Designing a minibinder against the ribonuclease VapC

The starting design is a 78-residue helical minibinder that lays its second helix across a largely helical face of its target, the ribonuclease VapC from Micrococcales. All structures and outcomes here are computed predictions that no experiment has tested.

Target sequence: MSDVPVVYVDTSALGALLVAQAETDALLDWLGRAPARLVSSDLLETELRRLAVREERDQAKVSALLDGVSLAALDRAAYRSAGLLPLPHLRTLDALHLEAALRLDVDAVLTYDNRLGEAARAVGLEVIAPGAVSASHPDSGGREIGGET

Starting binder sequence: MTEEEKEEELAEVFHEDPPEELEYFARVMRRFVKYYDDLKAVERHNRGAARAAEERGDELEELARVYRRLAEEARRRQ

Folding the sequences together gives this model.
């Protein structure tokens, strides 16, 4: 009964439904065919409402998009743990997203943000990015993988 | 910083947390250890990259041990 995948969604993904991107159609197709429980943190709402302000989009549209996502609050322990994640180049907002995904025990992360995607893979989470071109880059520079600190 | 110094520092940060929180974060450190172990294997013919991955994995294994000991201490305080 609880085998529906739990998928953490960030602003780069849900924002593509607010402001059309090259990947929007692929994302809509994925959402239409993949049964998934979409989760995120309260950070997502802040970021989406800020995006709507910047792009002059309807806040009612943001509310409608958020109705499809279960949002978790992050308490002080979560903020502290996010700050302690051992990825020295992970930016603050991405650290909060990754920490939320870990606490929610998600199966995958739906994101078009390369930094968050790389960090999610580093903790063994699947990354979903329908239609993303960068996910299919040739591996001609295979030496780069070991250089992260 | 020695493992003991790291433990003292993190004990101050987590002095009021329940042991479950510390156990959780120890598991997170082990997920990163697995990542760097896999990376070391992938980069086995690039000695610089393999060494860097090994050093990161060793550091995270140390952190995993530290968080487990802090969890034990938290449990004794309850």

Along binder helix 2, Glu21 forms a salt bridge with target Arg103, and Tyr24 hydrogen-bonds to target Glu99. Binder Phe25, Val28, Met29, Phe32 and Tyr35 cover a nonpolar stretch of the target that includes Leu84, Leu85, Pro86, Leu87, Leu102, Ala122 and Val123, while binder Arg31 hydrogen-bonds to the backbone of that valine. To one side, binder Val13, Phe14 and Asp17 gather around target Arg80. Each variant is made from the best design so far, called the parent, and compared with it.

1. Which direction does predicted binding move with Tyr35→Leu? Result: Downward. In the parent, this helix 2 tyrosine rests against target Ala122. With leucine, the binder has no reliably predicted placement, so its new contacts cannot be read. A broad ring may cover the small alanine better than a shorter, branched side chain can. Tyr35 stays.

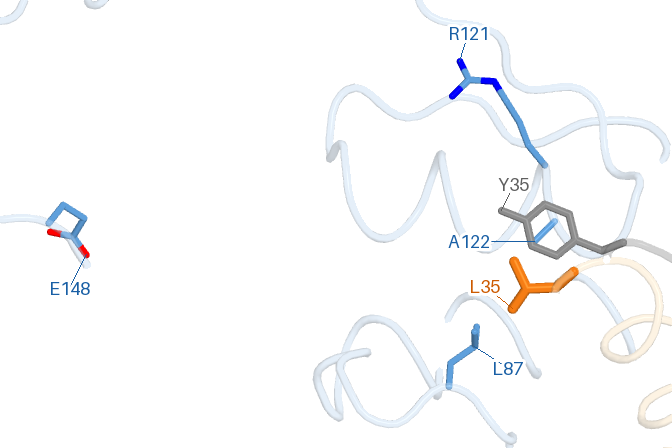
Tyr35→Leu near target Leu87, Arg121 and Ala122, with the old side chain in gray, the new one in orange and target residues in blue. Each close-up shows one of several predicted models, with close polar atoms joined by dashes; the discussion ignores those that don't recur across predictions.

2. Is predicted binding better after Asp17→Phe/Tyr24→His/Arg56→Leu, or not? Result: No, it is worse. The parent's Asp17, in a loop, pairs with target Arg80. Tyr24 hydrogen-bonds to target Glu99 and leans on Leu102 and Arg103, and Arg56, in helix 3, hydrogen-bonds to the backbone of target Pro86. The variant alters all these polar groups at once, and its position on the target becomes uncertain. No single substitution can be blamed, and none is kept.

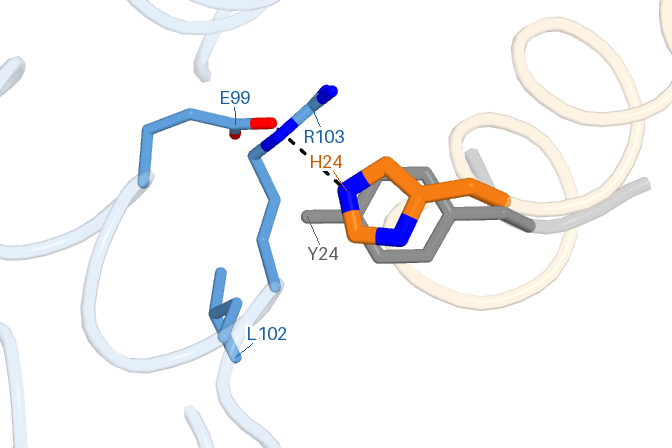
Tyr24→His with target Glu99, Leu102 and Arg103.

3. Should Asn46→Leu be a priority when choosing binders to make? Result: Yes, predicted binding rises sharply. Neither side chain at this helix 3 position touches the target consistently, but the interface shifts elsewhere. Binder Val13 gains target Leu84, Glu21 gains target Ala77, and Phe32 gains target Leu85. Meanwhile, Val13 and Phe14 stop packing against target Arg80, and Phe25 leaves target Ser81. Leucine favors helices more than asparagine does, so it may steady the fold and help the binder seat itself. This variant becomes the parent.

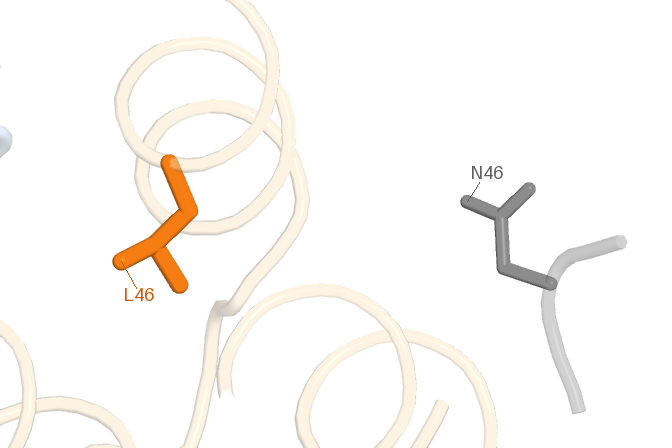
Asn46→Leu, with the old binder laid onto the new pose and no target residue close enough to draw.

4. Is modelled binding preserved, improved or reduced following Lys6→Leu/Phe25→Trp/Tyr36→Ser? Result: Reduced. Position 6, in helix 1, makes no lasting target contact either way. Phe25 only grazes target Leu84, whereas tryptophan spreads over Ser81, Leu84 and Leu85. In the loop after helix 2, however, Tyr36 covers target Leu87 and Ala122, and serine hardly reaches the alanine. Binder Tyr35 picks up Ala122, but Val13 loses its backbone hydrogen bond to target Arg80, Tyr24 its packing on Glu99, and Val42 its contact with Pro86. Losing the Tyr36 ring could be the cost, though the substitutions cannot be separated. The parent stands.

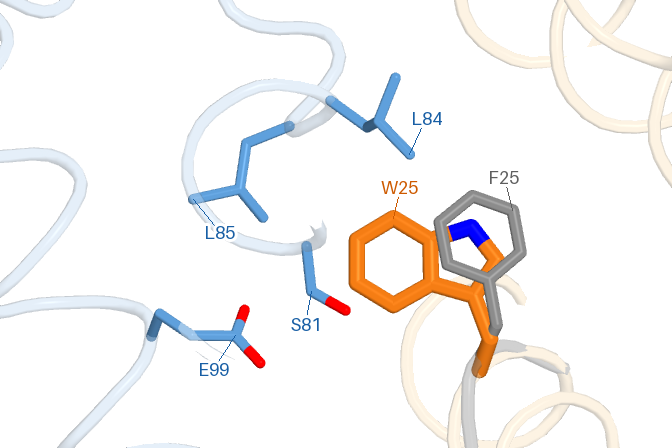
Phe25→Trp with target Ser81, Leu84, Leu85 and Glu99.

5. What is the likely consequence of Phe32→Met/Ala41→Glu/His45→Asn for target engagement? Result: Much weaker engagement is predicted. Methionine keeps Phe32's contacts with target Pro86, Leu87 and Val123 but misses Leu85. In helix 3, Glu41 presses on target Pro86, which alanine only brushes, bringing a charge to a nonpolar ring. His45 packs against target Leu84 and hydrogen-bonds to its backbone, while asparagine loses the bond and merely skims Leu84 and Pro86. Any of these may contribute, despite a new hydrogen bond from binder Arg31 to the backbone of target Gly124. The variant is dropped.

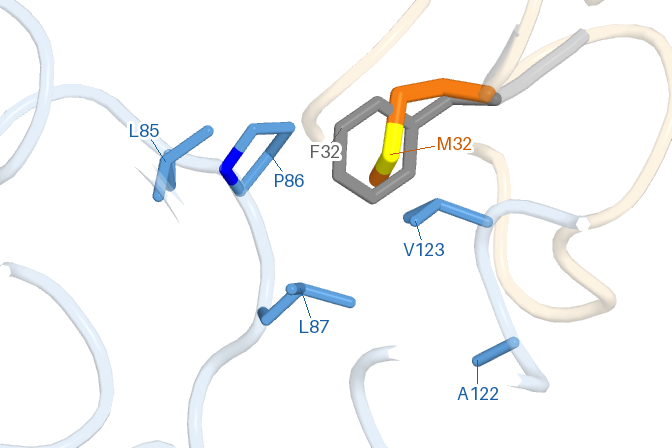
Phe32→Met with target Leu85, Pro86, Leu87, Ala122 and Val123.

6. In short, what is the expected effect of Val28→Met/Phe32→Ile/Ala41→Met on binding? Result: It is expected to diminish binding greatly. In the parent, Val28 meets target Leu102, Phe32 sits between the target's Leu85–Leu87 loop and Val123, and Ala41 lies just at Pro86. No dependable arrangement emerges for the variant. All the replacements are nonpolar, which suggests that shape matters as well as hydrophobicity, but the responsible position is unknown. The parent is unchanged.

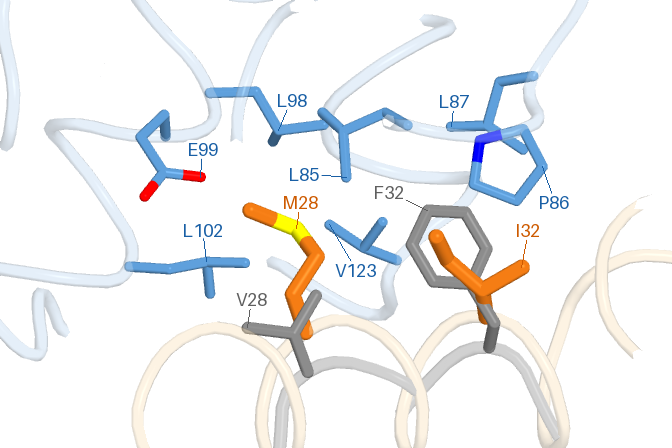
Phe32→Ile and Val28→Met with target residues including Pro86, Leu87, Leu102 and Val123.

7. Which way does computed binding go with Phe32→Tyr? Result: Steeply downward. The phenylalanine is surrounded by target Leu85, Pro86, Leu87 and Val123, and with tyrosine the complex is no longer predicted with confidence. The only addition is a hydroxyl, which probably finds too little room or no hydrogen-bond partner among these nonpolar side chains. Phe32 remains in the parent.

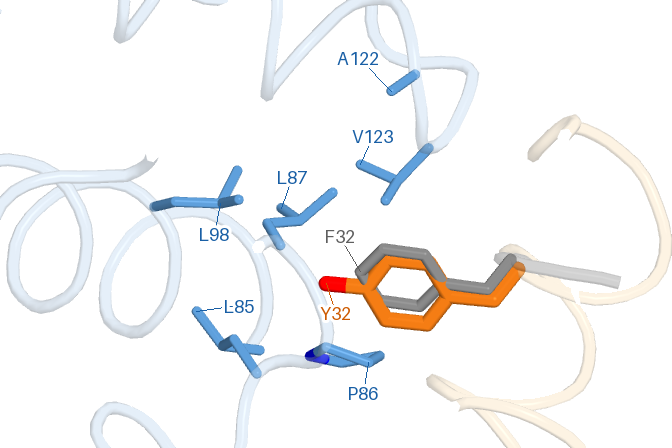
Phe32→Tyr with target Leu85, Pro86, Leu87, Leu98, Ala122 and Val123.

8. Does Arg31→Met make predicted binding better, or not? Result: No, it is far worse. Arginine lies against target Leu102 and Val123 and hydrogen-bonds to the Val123 backbone. Methionine touches target Leu102 and Leu125 but cannot donate that bond. Binder Arg27 gains a salt bridge with target Asp105, while Val13 loses its hydrogen bond to Arg80, Tyr24 its packing on Glu99, and Met29 its contact with Pro86. Arginine's polar tip seems to hold helix 2 in place in a way that packing alone does not. Arg31 is retained.

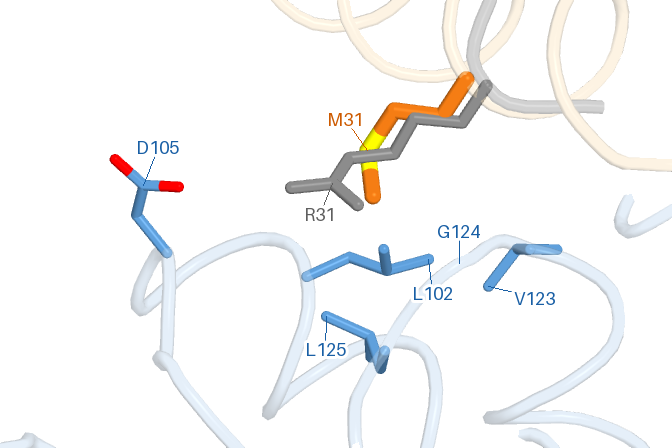
Arg31→Met with target Leu102, Asp105, Val123, Gly124 and Leu125.

9. Does Val28→Leu deserve priority among binders to make? Result: No, predicted binding falls sharply. Valine contacts target Leu102, and leucine reaches Leu85 as well. Binder Phe25 also settles onto target Leu84, but Val13 loses its backbone hydrogen bond to target Arg80. The contacts do not readily explain so large a drop. Perhaps a longer side chain in the middle of helix 2 nudges the binder out of its best fit. Val28 stays.

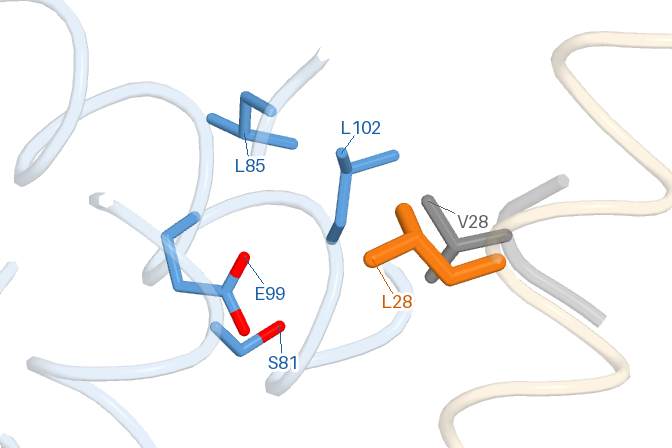
Val28→Leu with target Ser81, Leu85, Glu99 and Leu102.

10. Following Val42→Glu, is predicted binding preserved, improved or reduced? Result: Greatly reduced. This helix 3 valine packs against target Pro86, and the glutamate variant has no well-defined position on the target. A longer, charged side chain is presumably a poor match for a close, nonpolar contact with the proline ring. The substitution is discarded.

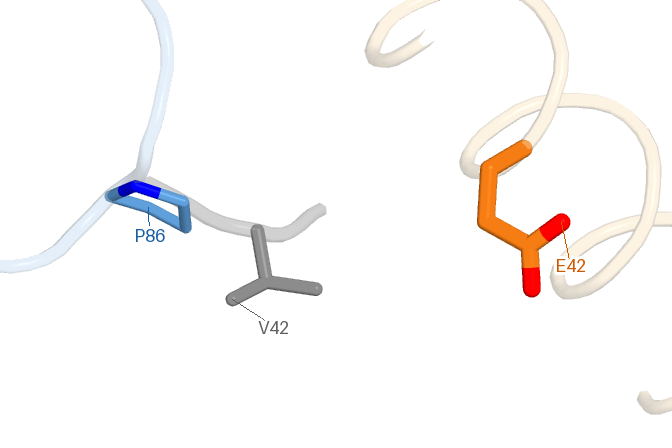
Val42→Glu near target Pro86, with the variant laid onto the earlier design's pose.

11. What consequence should Met29→Ala have for target engagement? Result: Probably much weaker engagement, by the prediction. Methionine reaches from helix 2 to target Pro86, and with alanine the binder's placement becomes unreliable. A lone methyl group likely leaves a gap where the methionine fitted against the proline. Met29 is kept.

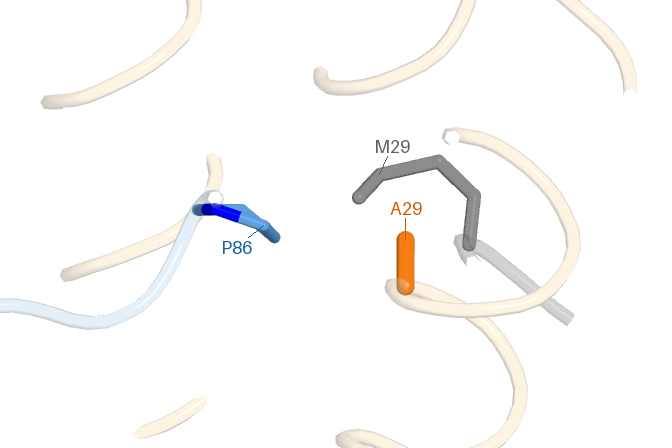
Met29→Ala with target Pro86.

12. Briefly, what effect is Asp17→Met expected to have on binding? Result: It is expected to enhance binding. The loop aspartate's salt bridge with target Arg80 gives way to methionine packing against the same arginine. Binder Phe25 gains target Leu84 and His45 gains target Pro86, although Val13 loses its backbone hydrogen bond to Arg80. Exposed salt bridges often contribute little because water competes for both charges, and a flexible nonpolar chain may do better along the arginine's hydrocarbon stem. This variant is the new parent.

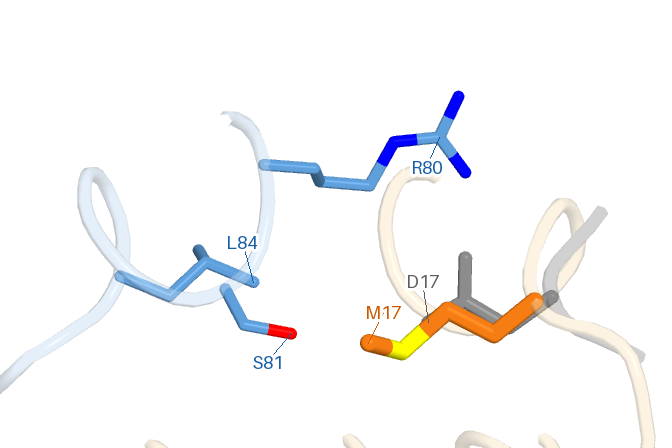
Asp17→Met with target Arg80, Ser81 and Leu84.

13. In which direction does Phe25→Asp/Phe32→Leu/Gly48→Ala move predicted binding? Result: Upward. Phe25 rests on target Leu84, whereas aspartate makes no consistent contact. Leu32 gives up target Leu85, keeps Pro86, Leu87 and Val123, and adds Ala122. Position 48, in helix 3, has no stable target contact before or after. Elsewhere, binder Tyr35 gains target Ala122 and Ala41 gains target Pro86. The smaller leucine may let its neighbors settle closer, and alanine may stabilize the helix relative to glycine, but the credit cannot be divided. All three substitutions are carried forward.

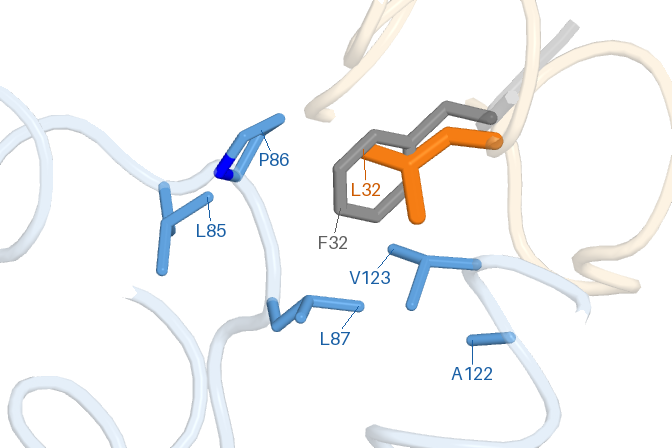
Phe32→Leu with target Leu85, Pro86, Leu87, Ala122 and Val123.

14. After Val42→Tyr, is modelled binding better or not? Result: No, it is much worse. Tyrosine still touches target Pro86, as valine does, but binder Arg31 loses target Leu102, Tyr35 loses Val123, and Tyr36 loses Ala122. The bulky ring may lever the end of helix 2 away from the target. Together with the glutamate variant, this suggests that position 42 suits a small, nonpolar side chain. Val42 stays.

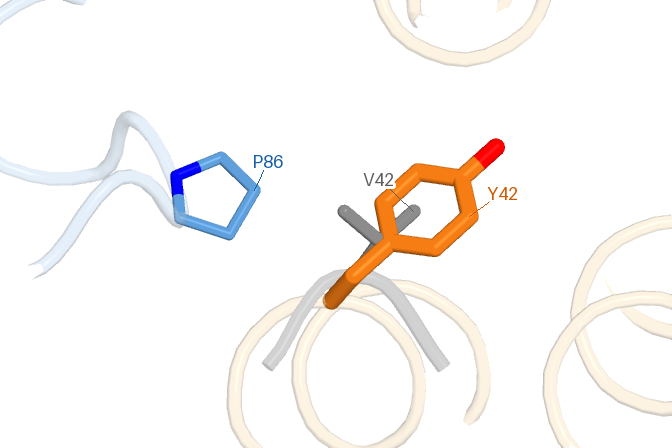
Val42→Tyr with target Pro86.

15. Should Met29→Tyr be prioritized for making? Result: No, predicted binding drops a long way. Both side chains contact target Pro86, but the surroundings rearrange. Binder Glu21 switches its salt bridge from target Arg103 to Arg80, Asp25 gains a hydrogen bond to target Ser81, and Ala41 comes off Pro86. Alanine appears too small here and tyrosine too bulky or rigid, so methionine's intermediate size and flexibility may be what fits. The parent keeps Met29.

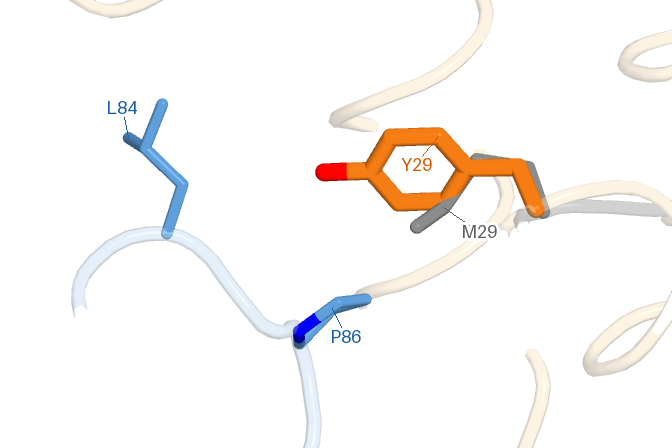
Met29→Tyr with target Leu84 and Pro86.

16. Is computed binding preserved, improved or reduced by Leu10→Phe? Result: Preserved, at about the same level. Both side chains at this helix 1 position make only glancing contact with target Leu84. The site seems peripheral enough to accept a ring without benefiting from it. Leu10 remains.

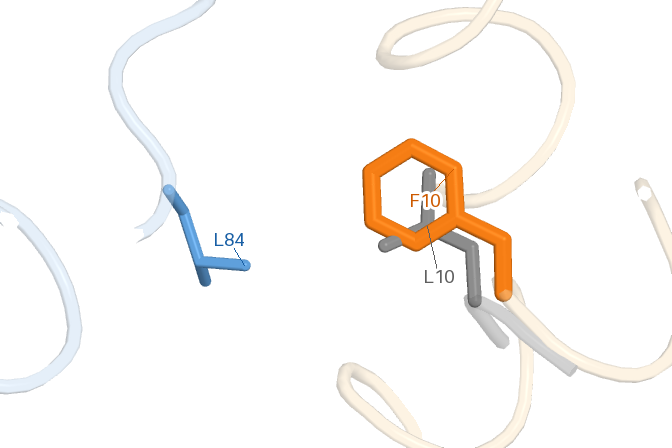
Leu10→Phe with target Leu84.

The best design overall is variant 13, which carries Asp17→Met/Phe25→Asp/Phe32→Leu/Asn46→Leu/Gly48→Ala. Its interface is modelled with confidence, and it is predicted to bind far better than the starting design.

Final binder sequence: MTEEEKEEELAEVFHEMPPEELEYDARVMRRLVKYYDDLKAVERHLRAAARAAEERGDELEELARVYRRLAEEARRRQ

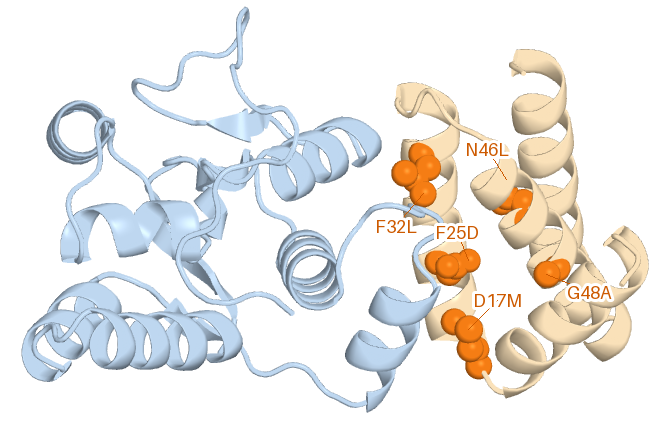
The whole final complex, with the target in pale blue, the binder in pale orange and side chains that differ from the start as orange spheres.

For this target, the predictions favor closely fitted nonpolar side chains around its Leu84–Pro88 stretch and the nearby Leu102, Ala122 and Val123. The binder supplies flexible Met29 and compact Val42 against Pro86, small Val28 against Leu102, and leucine or phenylalanine at position 32, between the loop and Val123. The rings of Tyr35 and Tyr36 cover target Ala122, while Val13 and Phe14 cover target Leu84. Methionine is preferred to aspartate at position 17, beside target Arg80.

Among polar contacts, the clearest support is for binder Arg31 bonding to the backbone of target Val123. The best design also keeps His45 bonded to the backbone of target Leu84, Tyr24 to Glu99, and Glu21 to Arg103, though none of these is tested alone. Away from the interface, the predictions favor helix-forming Leu46.

They disfavor extra bulk at binder positions 28, 29 and 42, a charge at 42, a hydroxyl on the ring at 32, and trimming Met29 or Tyr35. A side chain that touches more of the target does not necessarily improve predicted binding, so each substitution is best judged by how the whole interface responds.